Side-chain replacements in a minibinder against a Pseudomonas response regulatory domain-containing protein

The target is a response regulatory domain-containing protein from Pseudomonas.

Target sequence: MRSHVLVVEDDDILRWLMSEAVTHFGHRVTDCANADDALAALARLPNLALVITDVRMPGHMDGLGLAKAIWAEHPELPVIIVSGHSVFPPGFLPANARFIRKPCTLDILNSAIAELLPAH

Starting binder sequence: SRKEREKVIRKLFKRFFPEEAGEIDSILDALNDDAVSILYNALIKYKGSADDAQTAVRTFLALRLN

The predicted pose of the binder on its target:
Amino acid sequence: MRSHVLVVEDDDILRWLMSEAVTHFGHRVTDCANADDALAALARLPNLALVITDVRMPGHMDGLGLAKAIWAEHPELPVIIVSGHSVFPPGFLPANARFIRKPCTLDILNSAIAELLPAH
Amino acid sequence: SRKEREKVIRKLFKRFFPEEAGEIDSILDALNDDAVSILYNALIKYKGSADDAQTAVRTFLALRLN
């Protein structure tokens, strides 16, 4: 059974490449260009198993804001946050979240996904 | 097949990266079949614009090589 992953990335080419990579890891993918579209997708797609979001996105909500909004309604939904910045405060991320620094390898991304998705 | 995808990759890489054309053999040798498929698909998708093709390949390599 394939897990359904939501990819949130404002850059068109990076969004496509991330979605292509996650598809090759064996997961179903929906992608969005911004936080508002991501929240709409969460409302209509009840079986999303994981969200991957960039931190920096244009608009009123960045990826950290998106993660907080997700956890307000879905506290158990794992989130991978991808950032060009290297440091967050201790305790900032809950146990079902991962931070990945850009640039990252496909192996690093796949390992983070595997750690957060259910076995099977 | 992988060999056919590699032929297309070499042709398009030489077109978009003429000064780095000699690097493609070592790049392909380091990639597994899934990564070759992703690189191939990126070049096909963005071949209509040299700027987009260059950006897509550089972004892919950053995801792969770091």

All structures and binding outcomes here are computed predictions, not laboratory measurements.

The starting binder is the first reference, and its L63 forms a backbone hydrogen bond with target L106. Is L63H a neutral replacement for binding? No, it is predicted to be highly detrimental. The variant has no reliable placement on the target. Histidine offers the same backbone, so its polar ring is the likely problem.

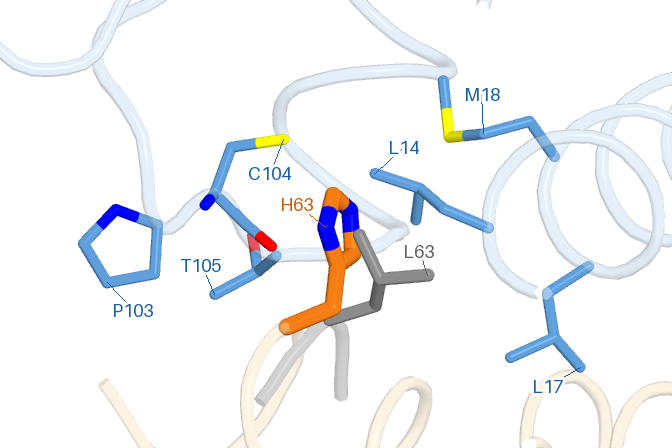
L63H, with the old side chain in gray, the new one in orange and target residues, including L14, L17 and M18, in blue. These views use one predicted model apiece and draw its polar contacts as dashes; the text counts only contacts that most of the models share.

Binder A42 rests against target W16. With A42Q, would the complex be more or less stable? Less stable, by prediction. No dependable binding arrangement emerges, perhaps because glutamine needs more room than the tryptophan leaves.

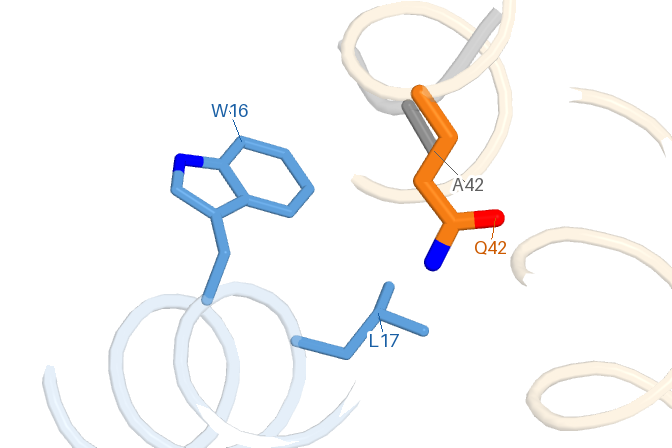
A42Q, overlaid on the reference pose, beside target W16 and L17.

Assume D34M is introduced where the binder's aspartate only grazes target H24. Is binding predicted to drop? No, it is predicted to rise, and this variant becomes the reference. M34 lies against target H24 and F25, while binder Y46 gains contact with target W16. A flexible, nonpolar chain probably suits the two rings better than a short, charged one.

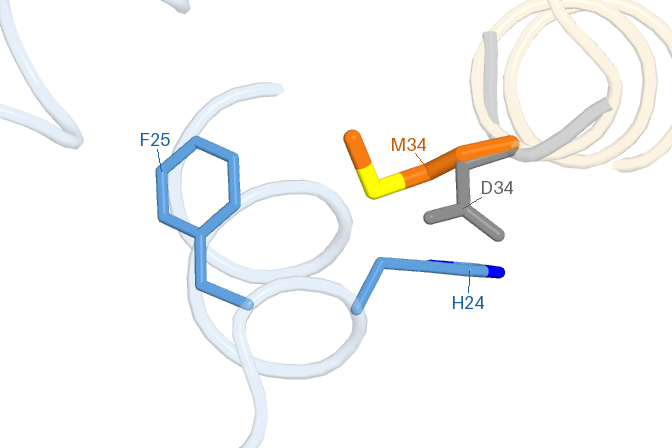
D34M with target H24 and F25.

Binder Y46 now touches target I13 and W16. Does Y46Q weaken binding? Yes, the predicted loss is large. The variant cannot be placed with confidence, suggesting that an amide is a poor substitute for tyrosine's broad aromatic face against these hydrophobic residues.

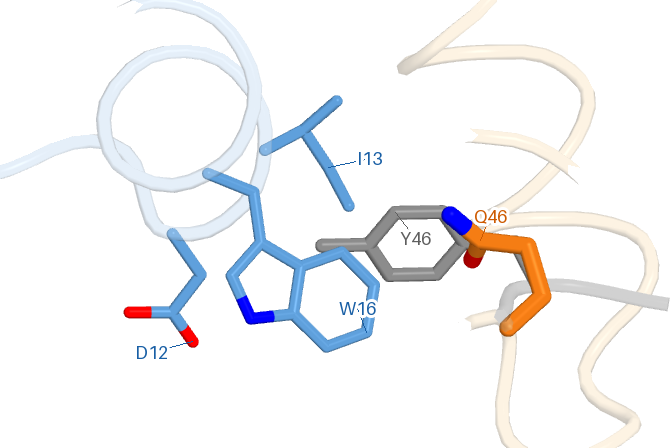
Y46Q with target D12, I13 and W16.

L65, in a binder loop, leans on target L106. Is L65Y neutral for binding? Yes, the prediction is about the same, and the reference is kept. Y65 makes no consistent target contact, so the leucine's contact probably contributes little.

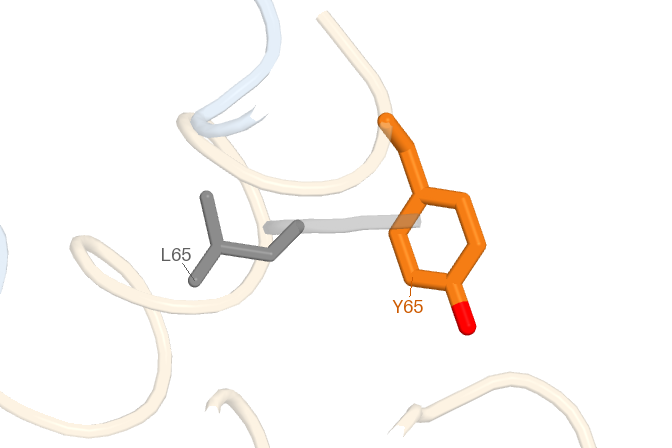
L65Y, with the reference overlaid on the variant's pose and no target residue near enough to draw.

A42Q is tried again, now alongside M34, replacing the alanine that meets target W16. Would this complex be more or less stable? Much less stable than the reference, according to the prediction. Again no credible pose results, so M34 apparently cannot compensate for a glutamine here.

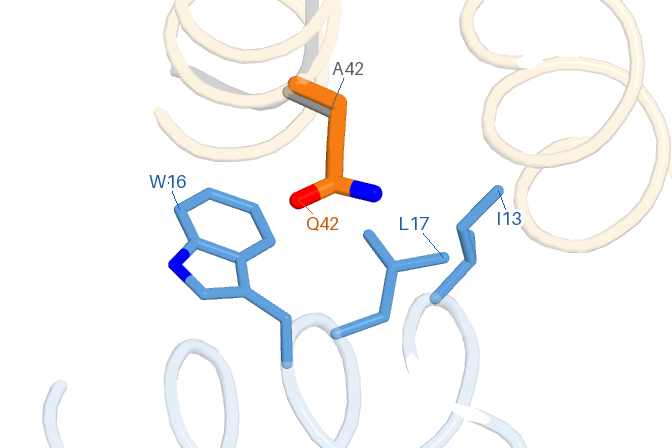
A42Q, overlaid on the reference pose, near target I13, W16 and L17.

Binder N41 touches target W16 and hydrogen-bonds to target E20. If N41L is introduced, is binding predicted to drop? Yes, it is. Leucine still meets W16 but cannot form the hydrogen bond. Binder I38 also loses contact with target E20, and binder Y46 with target W16. The amide may help hold this binder helix in register.

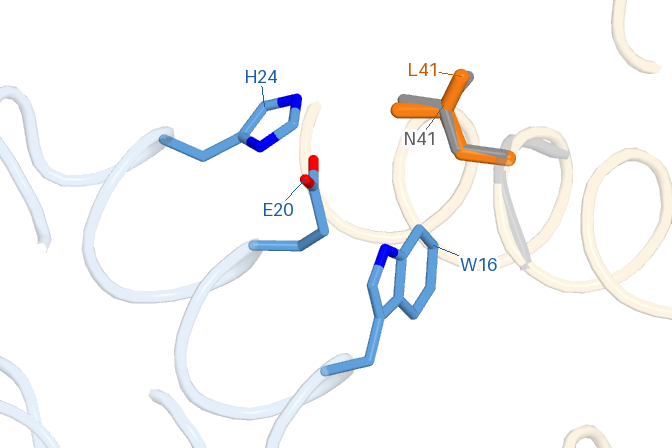
N41L with target W16, E20 and H24.

A42K puts lysine in place of the alanine against target W16. Does it weaken binding? Yes, predicted binding falls sharply. The binder finds no convincing position, plausibly because a long, charged chain cannot fit where a methyl group sits.

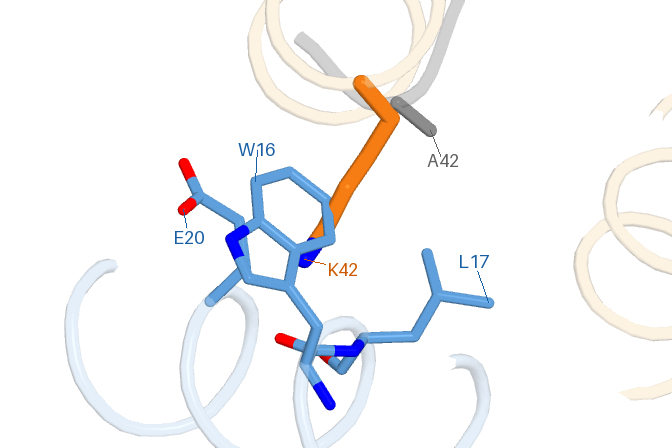
A42K, overlaid on the reference pose, near target W16, L17 and E20.

In the reference, binder L63 contacts target L14 and L106, with a backbone hydrogen bond to the latter. Is L63M a neutral change? No, it is predicted to be beneficial, and it joins D34M in the reference. M63 keeps both interactions with L106 and meets target L17 and M18 instead of L14, which binder T59 also stops touching. Unbranched methionine may follow this hydrophobic surface more easily than leucine, without histidine's polarity.

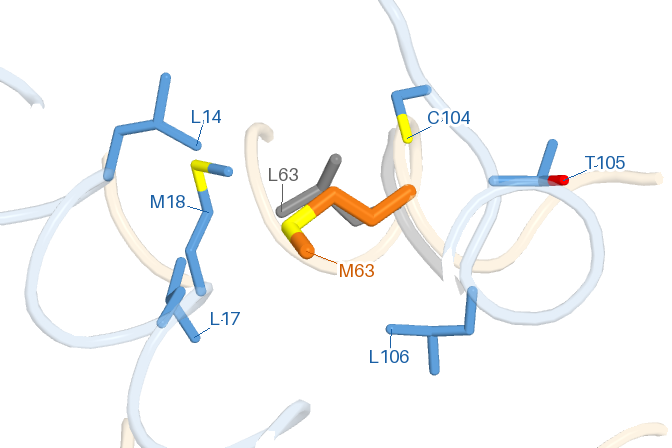
L63M among target residues including L14, L17, M18 and L106.

Binder K45 lies against target W16. Would K45R make the complex more or less stable? Far less stable, as modelled. No trustworthy pose remains. Since the positive charge is preserved, arginine's wider end group may be what fits poorly.

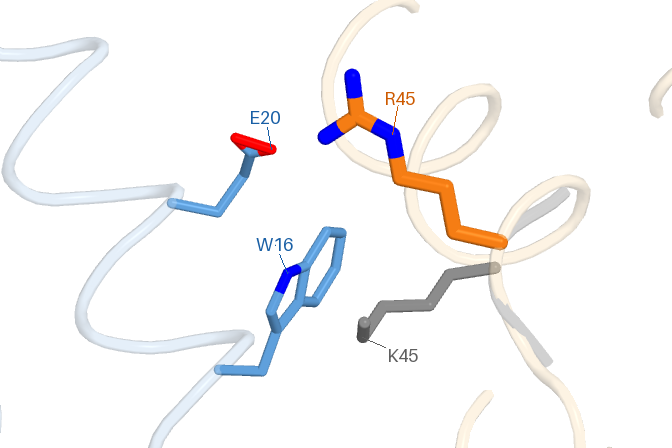
K45R, overlaid on the reference pose, beside target W16 and E20.

Binder I38 spans target E20, A21 and H24. Assuming I38L is made, is binding expected to drop? Yes, a drop is predicted. L38 retains only E20. Binder T59 regains target L14, but binder F60 loses target L17, and binder M63 no longer nestles against target L106. Moving the side chain's branch point seems to disturb the fit of both contacting helices.

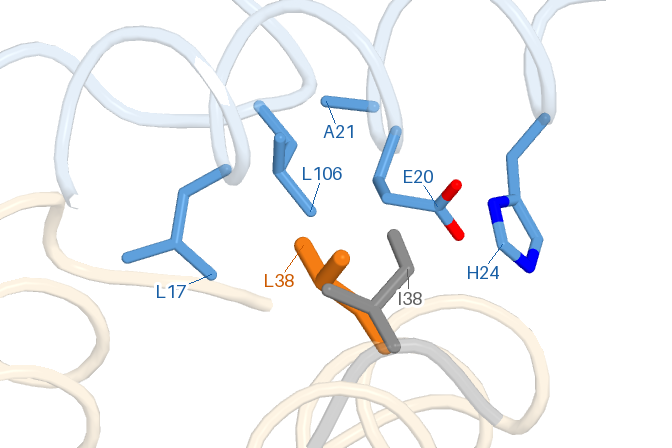
I38L with target L17, E20, A21, H24 and L106.

Binder R64 has no lasting contact with the target. Does R64A weaken binding? No, it strengthens predicted binding and is carried into the reference. A64 only brushes target L106, but binder F60 now settles against that leucine. The benefit may be indirect, with removal of a bulky, charged chain letting nearby residues fit more closely.

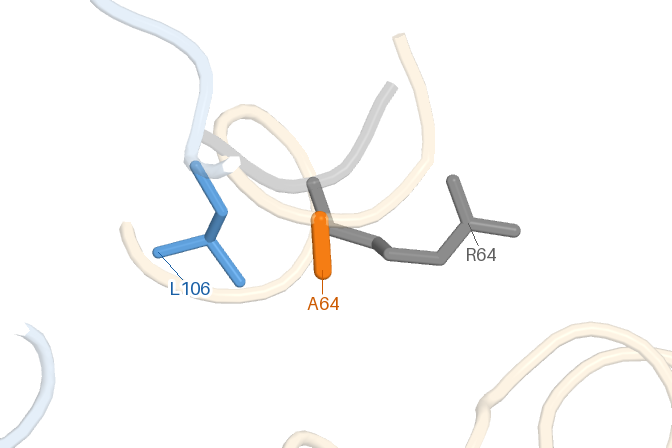
R64A with target L106.

A42S adds a hydroxyl to the binder alanine facing target W16. Is that neutral for binding? No, it is computed to be very harmful. The bound arrangement becomes uncertain. Serine is only slightly larger than alanine, which suggests that this site is sensitive to polarity and that bulk alone does not explain its behavior.

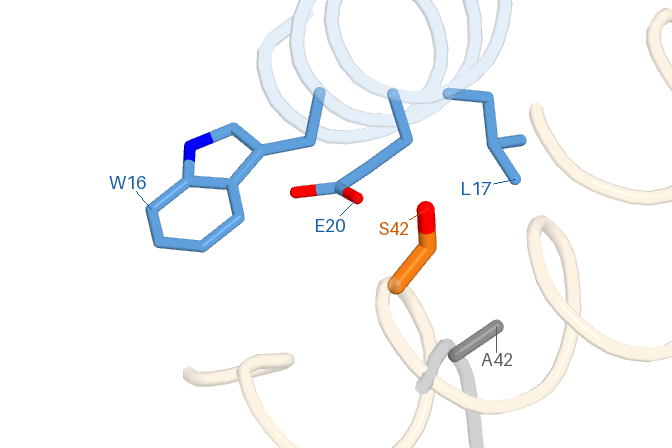
A42S with target W16, L17 and E20.

Binder D52 touches target I13. With D52I, would the complex be more or less stable? About equally stable in the prediction, so the reference keeps D52. I52 also touches I13, while binder Y46 loses its contact with that residue. Any gain from a more hydrophobic partner may be offset by that loss.

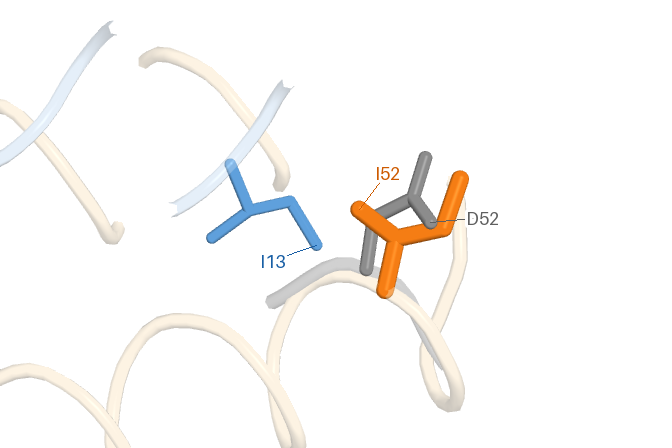
D52I with target I13.

Suppose K45R is introduced again, now with A64 present, replacing the lysine against target W16. Is binding predicted to drop? Yes, steeply. Once more the variant lacks a well-defined pose, supporting the idea that lysine's shape matters here.

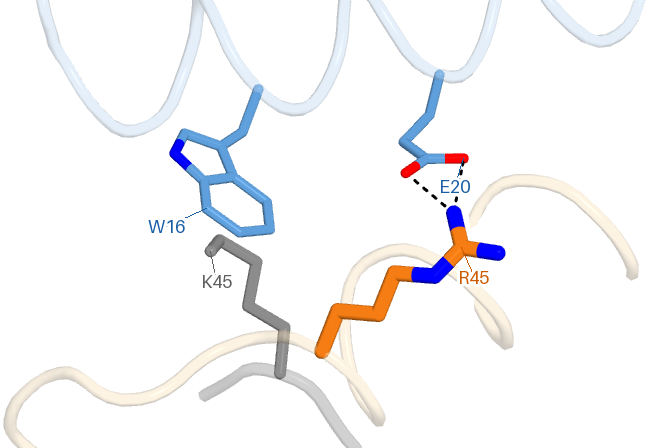
K45R with target W16 and E20.

Y46A removes the binder ring that meets target I13 and W16. Does it weaken binding? Yes, the computed weakening is severe. No reliable complex emerges, probably because alanine, like glutamine, cannot supply the ring surface that bridges those residues.

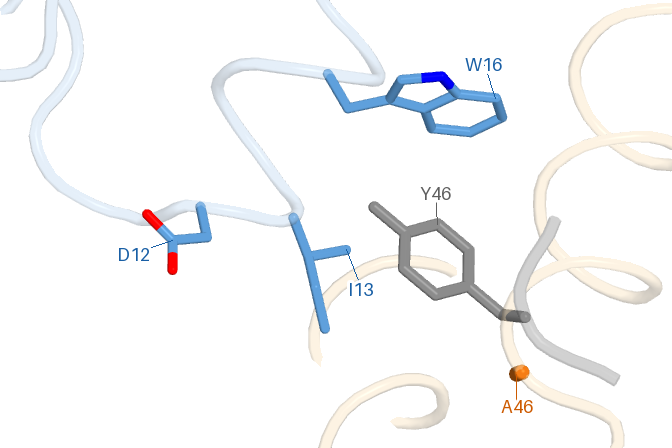
Y46A with target D12, I13 and W16.

The best design overall combines D34M, L63M and R64A. It has a confidently modelled interface and is predicted to bind far better than the start.

Its sequence: SRKEREKVIRKLFKRFFPEEAGEIDSILDALNDMAVSILYNALIKYKGSADDAQTAVRTFLAMALN

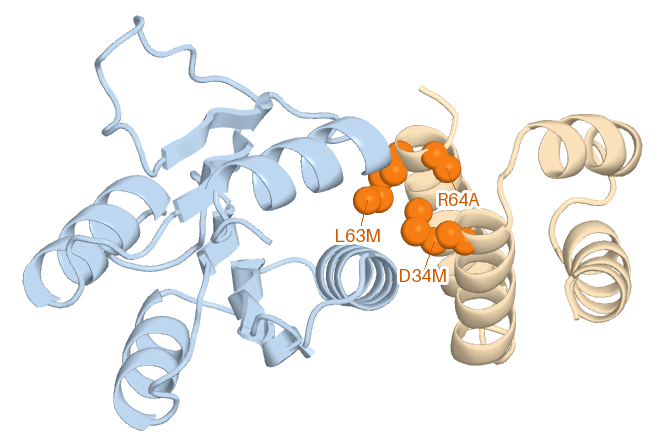
The whole final complex, with the target in pale blue, the binder in pale orange and the side chains from D34M, L63M and R64A as orange spheres.

The predictions favor a binder that lays two helices over a largely hydrophobic target surface. Around target I13 and W16, they favor a small, nonpolar alanine at binder position 42, lysine at 45 and an aromatic tyrosine at 46. Asparagine at 41 adds a hydrogen bond to target E20. Farther along, beta-branched isoleucine at 38 covers target E20, A21 and H24, and methionine at 34 reaches target H24 and F25.

On the other binder helix, D52 and T55 meet target I13, while T59 and F60 meet target L17, though of these only D52 is varied. Near target L106, which F60 also touches, the predictions favor flexible, nonpolar methionine at binder position 63, with its backbone hydrogen bond intact, and alanine over arginine at 64. Binder positions 52 and 65 each tolerate the one replacement tried.

The predictions argue against polar or charged replacements at binder position 42, histidine at 63, and losing the ring at 46 or the hydrogen bond at 41. Even the conservative replacements I38L and K45R reduce predicted binding, so side-chain shape appears to matter alongside chemical class.